# Mutating a nanobody against a Sphingobacterium GLPGLI family protein

The starting design was a 116-residue nanobody (VHH) that sat against a helical surface and neighbouring loops of its target, a GLPGLI family protein from Sphingobacterium. All structures and binding effects here were computed, not measured.

Target sequence: MKKILLSFSFCIYALLCVAQNQYKITYKGTLLSSSLNARLEQEVNDPVFLQGYKDLIEGFEVQYALYVDVSKGRSILLEQKEIGLDGPPPFKHLFSFYDQAGNLYFEDLFRGKQFKVRDSPAVLQWDVKQEIMKVGNFNCRKAVLKNDPFNTVVWFCEDYPISFGPYIGAKLPGLAVLLENDYYVIKIDKITKEAFSKNIENQMNAAQKKTGISYAKYREQVAPLLKKMKTENIID

Starting nanobody: QLQLVESGGGLVQAGGSLRLSCTASGSPIIWGWFRQGPGKEREFVAVIDWSLGSIYYVDSVKGRFTISRDNAKNTLYLQMNSLKSEDTAVYYCAAVDRARKGVVYWGKGTRVTVSS

In silico complex, binder last:
């Protein structure tokens, strides 16, 4: 009788512990990065045009949900909603999956071209900086992605020892709070502890099997598109 | 130096249509329309942004206005359908020149009047 009750209570506690190791973390993606804003403010000679341009691109938003399974060491990023643009954005993260055991997978739309990429997480080489900044309620440290043509920076929070984040903003000693580069921003919105639905579990399991080009091949294919895009910028 | 010349403004009844044109003498890379209504500040209407690869509209004209470009004629168009009295304004073409990035050029404007 007591041994049966203890075994039943242990099973209940184990289920609760598994549920508490699952997170839904929402992010908002926008286009006006700090580097773009600084260059526009310095170099555009017409304040009416500048303000109109900034107001229009700030109307764009993509809402993402990052589902993190700490016990299994994996995450999936899913788009929830997009507002503001009447055409394709310069690029958009359609889907990403990160597995600490050995898988990085993502699908991107870049200037109308779709990419499917699979590689080892080891391709994510971060230069962790001494700089600290408060982002909302998060005390964050700066990390710079090495050899990245987008000049990606992540601000991560060491108080959350969850080595996950949106898109490629993973494998840092804390939760990625803010990811930005020359073209866009992805910023944390809300953290919720919640058990995954069957649909999310199915998507994670399917993502482990997806194939794609290497990260190096992706960069080779993106590089000429970035070069053309830079010749079309409104500022030098 | 980029020069922009607008045309196609005029008087139209509410519910009607107009097409504005803006011909450029250079190579615009961000090219769009602004408008200024009576007693109002100049506001953004629509743009083709080659640097972001996108077309943007202000919310008040979505579904009614269409921006397009004819590269052979170096001309930007604004097709304005289902016009409302609140669309009454001087419409200005504006662009950033590829040759002189960061420098903004404006047309002289074309008047659109929407009568009830």
């Amino acid at each position: 009788m007591k041994k049966i009750l203890l075994s039943f209570s242990f099973c209940i506690y184990a289920l609760l512990c598994v549920a508490q190791n699952q997170y839904k973390i929402t992010y908002k993606g926008t286009l006006l990065s700090s580097s773009l804003n600084a260059r526009l403010e310095q170099e555009v000679n017409d304040p009416v045009f500048l303000q109109g341009y900034k107001d229009l691109i700030e109307g764009f938003e993509v809402q993402y949900a990052l589902y993190v399974d700490v016990s299994k060491g994996r995450s999936i990023l899913l788009e929830q909603k997009e507002i503001g643009l009447d055409g394709p954005p310069p690029f958009k993260h359609l889907f990403s999956f990160y597995d600490q055991a050995g898988n990085l997978y993502f699908e991107d739309l870049f200037r109308g071209k779709q990419f499917k990429v699979r590689d080892s997480p080891a391709v994510l080489q971060w230069d962790v900086k001494q700089e600290i900044m408060k982002v909302g309620n998060f005390n964050c440290r700066k990390a710079v992605l090495k050899n990245d043509p987008f000049n990606t920076v992540v601000w991560f929070c060491e108080d959350y020892p969850i080595s996950f984040g949106p898109y490629i903003g993973a494998k840092l000693p804390g939760l990625a709070v803010l990811l930005e580069n020359d073209y866009y921003v992805i910023k944390i919105d809300k953290i919720t502890k919640e058990a995954f639905s069957k649909n999310i579990e199915n998507q994670m399991n399917a993502a482990q099997k997806k194939t794609g080009i290497s990260y190096a091949k992706y960069r080779e294919q993106v590089a000429p598109l970035l070069k053309k895009m830079k010749t079309e910028n409104i500022i030098d | 130096q980029l020069q922009l010349v607008e045309s196609g403004g005029g008087l139209v009844q509410a519910g009607g249509s107009l097409r504005l044109s803006c011909t450029a003498s250079g190579s615009p890379i961000i090219w769009g329309w602004f408008r200024q209504g009576p007693g109002k500040e100049r506001e953004f209407v629509a743009v083709i942004d080659w640097s972001l690869g996108s077309i943007y509209y202000v919310d008040s004209v979505k579904g009614r206005f269409t921006i397009s470009r004819d590269n052979a004629k170096n001309t930007l168009y604004l097709q304005m359908n289902s016009l409302k009295s609140e669309d009454t304004a001087v419409y200005y073409c504006a662009a950033v020149d590829r040759a002189r990035k960061g420098v903004v050029y404006w047309g002289k404007g074309t008047r659109v009047t929407v009568s009830s």

Numbering is sequential along each chain and follows no antibody scheme. Binder I30, F34, A94, V96, V104 and W106 surrounded target F49, while binder F44 and Y56 covered target L56. Binder D49 and W106 hydrogen-bonded to target Y53 and D46, respectively, and binder W50 and K101 reached the target's C-terminal tail.

## 1. S51G/L52Y

Predicted binding deteriorated after S51G/L52Y. Binder G51 traded contact with target N233 for a backbone hydrogen bond to target R111, and the tyrosine kept target P90 while adding M229. However, binder K101 and G102 lost some of their hold on the target's tail, which may have outweighed the additions. The starting design remained the parent sequence.

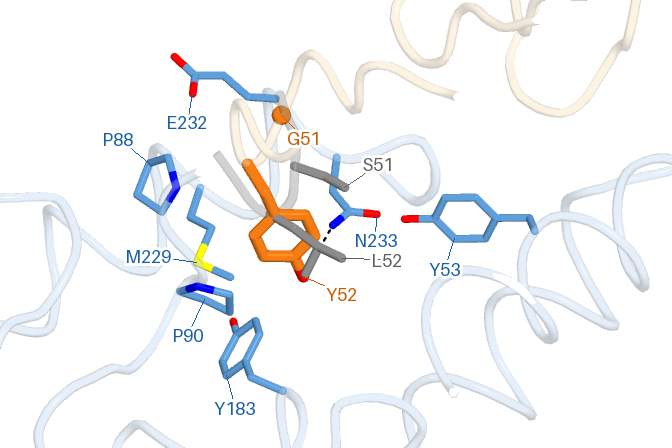
S51G/L52Y near target P90, M229 and N233, with old side chains gray, new ones orange and target residues blue. Each close-up shows one of several predicted models, with close polar atoms joined by dashes; the description keeps to bonds found in a majority of the models.

## 2. Y56W/V104F

The computed binding call for Y56W/V104F was a large loss. Binder Y56 had rested against target L56, I57 and L85, and binder V104 against target D46 and F49. This candidate could not be placed reliably, so there were no new contacts to interpret. Crowding by either larger ring was only a possible explanation.

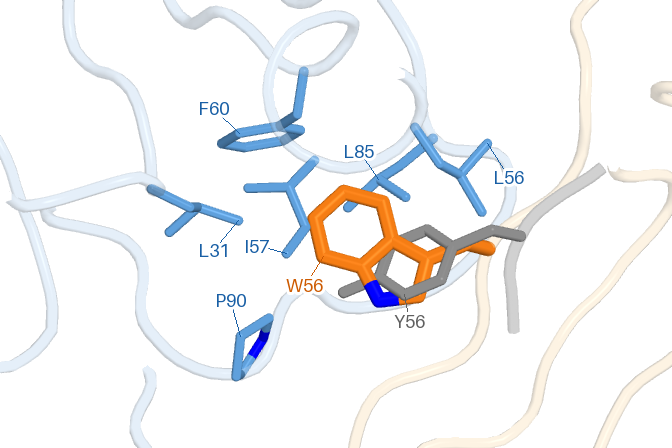
Y56W with target L56, I57 and L85.

## 3. W50F/L52Y

W50F/L52Y gave a tighter predicted binder than the parent sequence. Binder position 50 left target E232 and only grazed M229 and K230. Binder position 52 moved from target P90 to L36, R39, D182 and Y183, a mixed patch plausibly suited to tyrosine's ring and polar tip. L52Y had also appeared in candidate 1, so its partner mutation evidently mattered. Both mutations were carried forward.

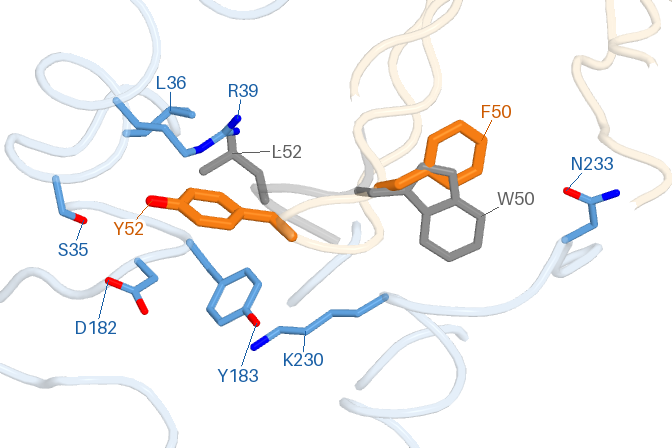
W50F/L52Y near target L36, R39, Y183 and K230, with the old binder laid onto the new pose.

## 4. I29K/Y56I

My read on the prediction for I29K/Y56I: probably a loss in affinity. Binder I29 had brushed target E43, but lysine found no stable partner. Binder I56 kept target L56 and I57 and added L85, while giving up L31, Y53 and P90. A short, branched side chain may have fitted poorly, though neither mutation was tested alone.

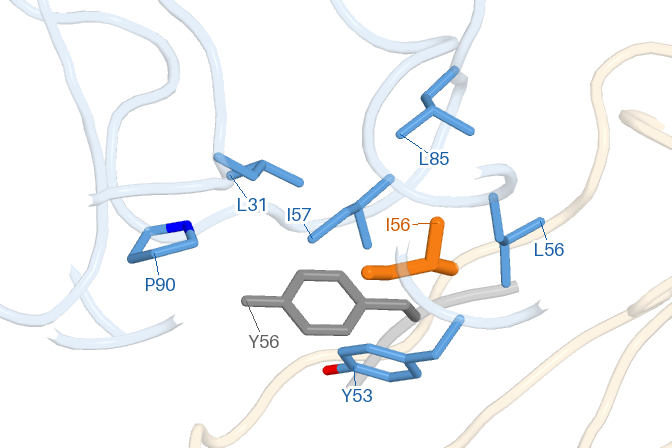
Y56I with target Y53, L56, I57 and L85.

## 5. Y56M

Going by the model, Y56M likely enhanced binding. Methionine also gave up target L31 and P90, but held Y53 along with L56 and I57. Its flexible, unbranched chain may have followed this hydrophobic helix face better than the other residues tried. Binder Y52 also gained a hydrogen bond to the backbone of target Y183. Y56M joined the parent sequence.

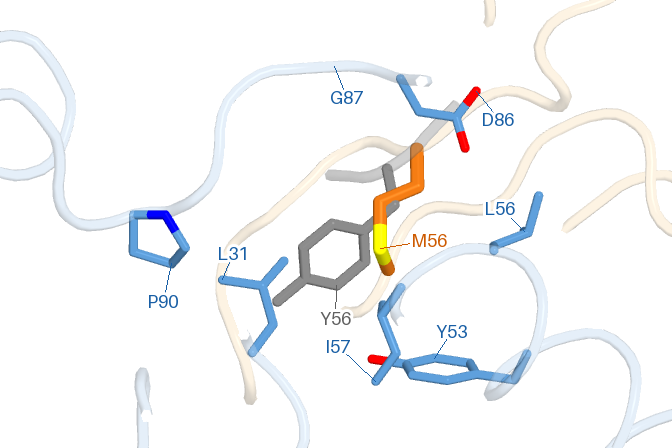
Y56M with target Y53, L56 and I57.

## 6. G53P

Modelled binding weakened after G53P. The binder's glycine had skimmed target P90 and M229, whereas proline pressed against Y183 and M229. That added contact did not explain the loss. Proline restricts the backbone, so the loop may have needed glycine's freedom.

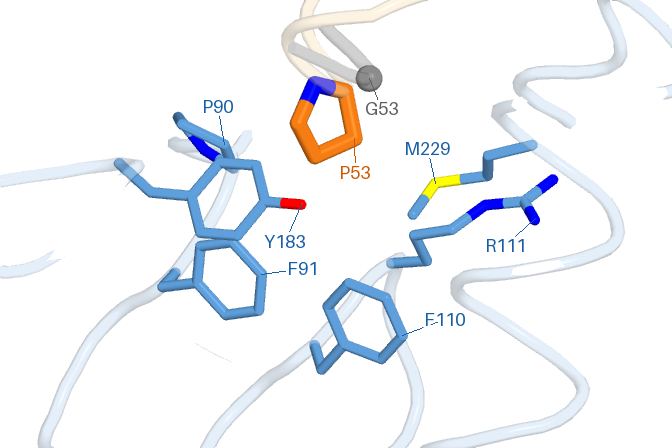
G53P with target P90, Y183 and M229.

## 7. A95D

For A95D, the predicted call was a large loss. Both residues made only marginal contact with target F49. Elsewhere, binder M56 lost target L56, and binder K101 lost its salt bridge to target E43. A charge at the base of the binder's third binding loop may have disturbed its packing, harming the interface indirectly.

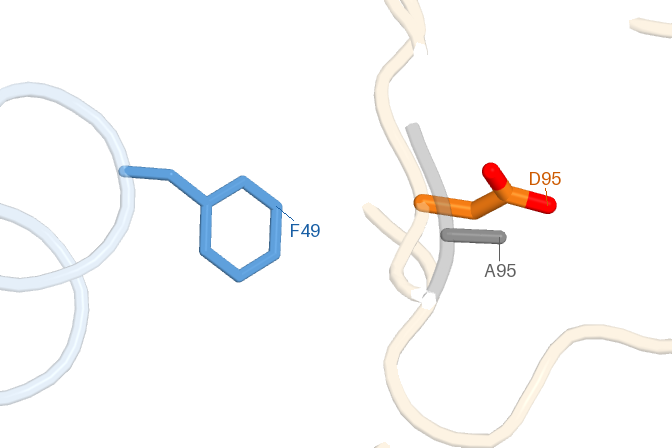
A95D beside target F49.

## 8. Y52L/V103Y

The Y52L/V103Y candidate was predicted to bind more loosely than the parent sequence. Binder L52 retained target L36 and Y183 but lost P90 and the hydrogen bond to the Y183 backbone. Binder position 103 stayed at the fringe of target E43 and N45. The contacts pointed toward the missing tyrosine at 52, without isolating it.

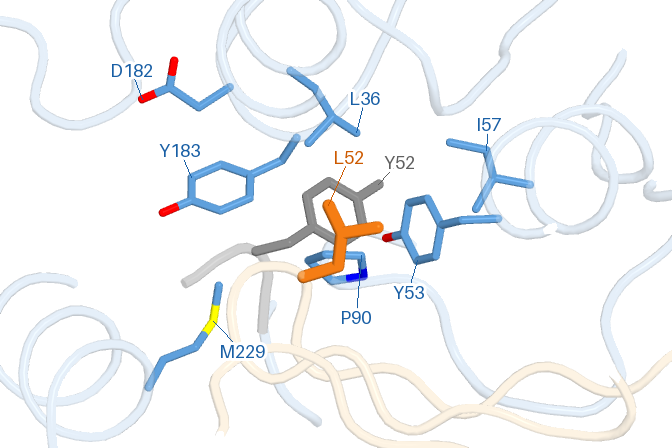
Y52L with target L36, P90 and Y183.

## 9. I29H/S54Y

The model suggested that I29H/S54Y likely diminished binding. Both positions had been peripheral, but binder H29 now hydrogen-bonded to target E43, and binder Y54 lay against target L31 and P90. Meanwhile, binder Y52 lost target P90 and its hydrogen bond to target Y183. The new ring may have competed with its neighbour for space.

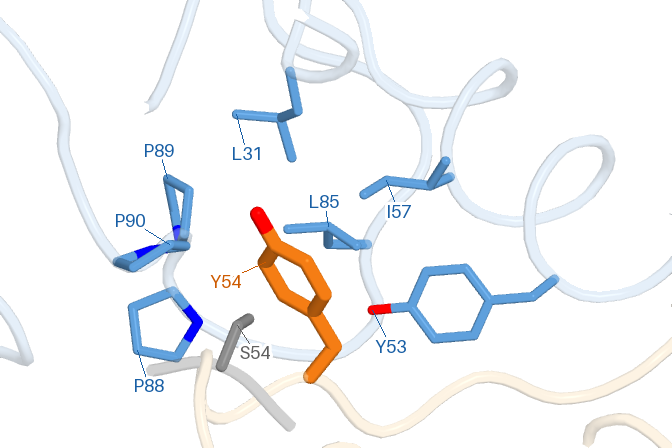
S54Y with target L31, P88 and P90.

## 10. I30F/S51E

I read I30F/S51E as probably a large loss in predicted affinity. Binder F30 kept target F49 and Y53 and added R39, L40 and V44. Binder E51 engaged target R39 more closely than serine had and made a backbone hydrogen bond to target R111. Yet binder V96 and W106 both came off target F49, suggesting that the additions cost central packing.

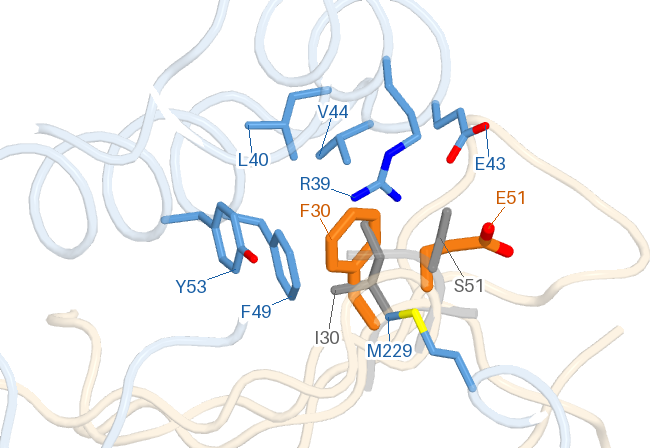
I30F/S51E with target R39, L40, F49 and Y53.

## 11. R98Q/V103K

Computed binding improved after R98Q/V103K. Before and after, binder position 98 only grazed target K230, and binder position 103 target E43 and N45. Elsewhere, binder I29 gained contact with target K230, and binder S51 a backbone hydrogen bond to target R111. Removing a positive charge near a lysine and adding one near a glutamate may have helped, but neither mutation could be credited alone. Both entered the parent sequence.

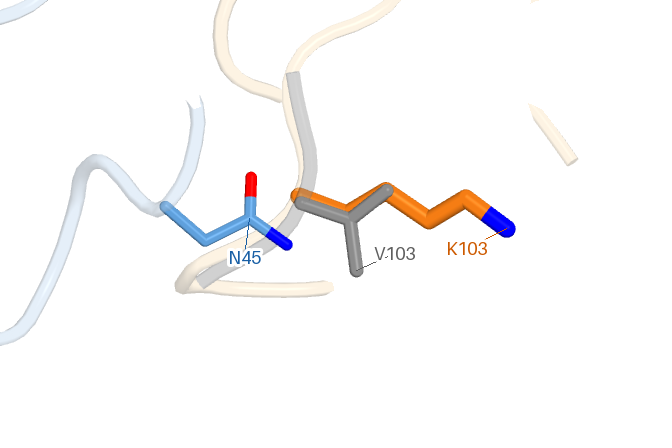
V103K beside target N45.

## 12. Y52L/K103F

The modelled call on Y52L/K103F was a large loss. Leucine kept target L36 and Y183 but dropped I57, P90 and the hydrogen bond to the Y183 backbone. Binder F103 remained peripheral and removed the positive charge near target E43. As in candidate 8, Y52L came paired with an aromatic residue at 103, so the two effects could not be separated.

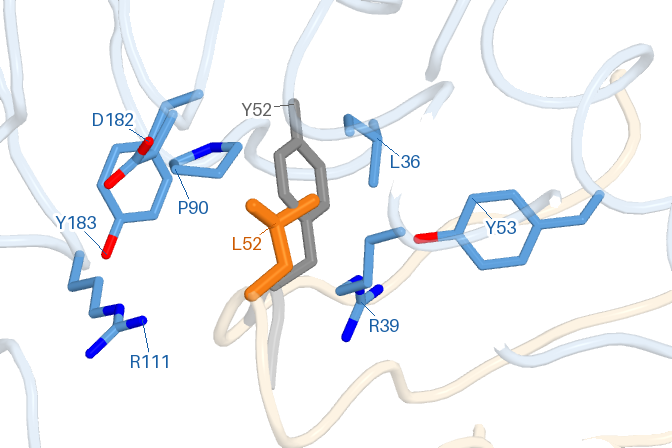
Y52L with target L36, P90, R111 and Y183.

## 13. V47I/I55Q

V47I/I55Q produced a far looser predicted binder than the parent sequence. Binder V47 had scarcely reached target L56, whereas isoleucine pressed on F49, G52, Y53 and L56. Binder position 55 left target I234 for a backbone hydrogen bond with target D86. The pose shifted, and binder F44 lost target F49 and Y53. Extra bulk at the helix, or the loss of a hydrophobic partner for the tail, could have caused the move.

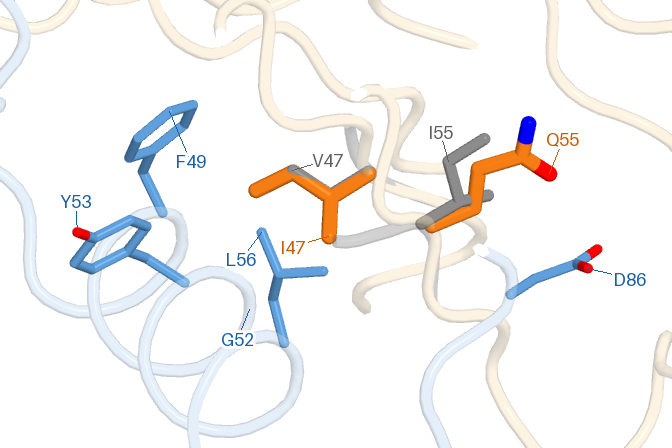
V47I/I55Q near target F49, Y53, L56 and D86, with the old binder laid onto the new pose.

## 14. S51G/I55V

According to the model, S51G/I55V likely diminished binding sharply. Binder G51 preserved the backbone hydrogen bond to target R111, but the shorter V55 left target I234 and merely brushed D86, G87 and P88. Binder R69 also lost its hydrogen bond to target E232. A weaker grip on the tail and a floppier loop were both plausible causes.

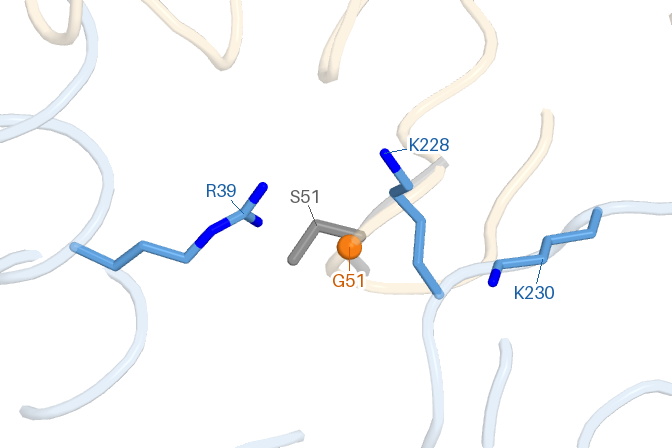
S51G with target R39, K228 and K230.

## 15. S54R

My read on S54R: probably a large drop in computed affinity. Serine had made little contact, while arginine lay against target P88 and hydrogen-bonded to the Y183 backbone. Binder Y52 then lost target I57 and P90, and binder S51 lost its bond to target R111. As in candidate 9, a large residue here appeared to unsettle its neighbours.

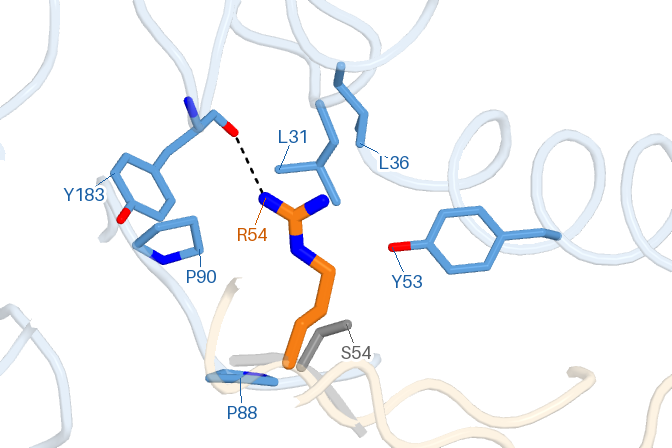
S54R with target P88, P90 and Y183.

## The best design and what this target wants

Candidate 11 was the best overall. It carried W50F/L52Y/Y56M/R98Q/V103K and was predicted to bind far better than the starting design.

Final sequence: QLQLVESGGGLVQAGGSLRLSCTASGSPIIWGWFRQGPGKEREFVAVIDFSYGSIMYVDSVKGRFTISRDNAKNTLYLQMNSLKSEDTAVYYCAAVDQARKGKVYWGKGTRVTVSS

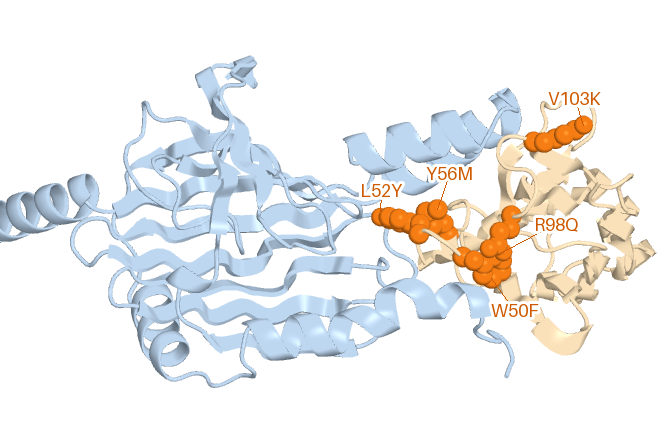
The final complex, with the target pale blue, the binder pale orange and side chains that differ from the start as orange spheres.

The predictions favored hydrophobic cover over target F49, Y53, L56 and I57. Binder I30, F34, F44, A94, V96, V104 and W106 supplied much of it, along with a flexible methionine at 56, the only improvement traced to a single mutation. Hydrogen bonds from binder D49 to target Y53 and from binder W106 to target D46 accompanied that packing.

Around this core, the favored binder had a tyrosine at 52 reaching target L36, P90 and Y183, small residues at 53 and 54, and an isoleucine at 55 against target I234. Binder F50, Q98 and K103 were favored too, but only as members of pairs.

The predictions argued against proline at binder position 53, bulk at 54 and aspartate at 95. They also disfavored new contacts that came at the expense of binder Y52 or the packing around target F49.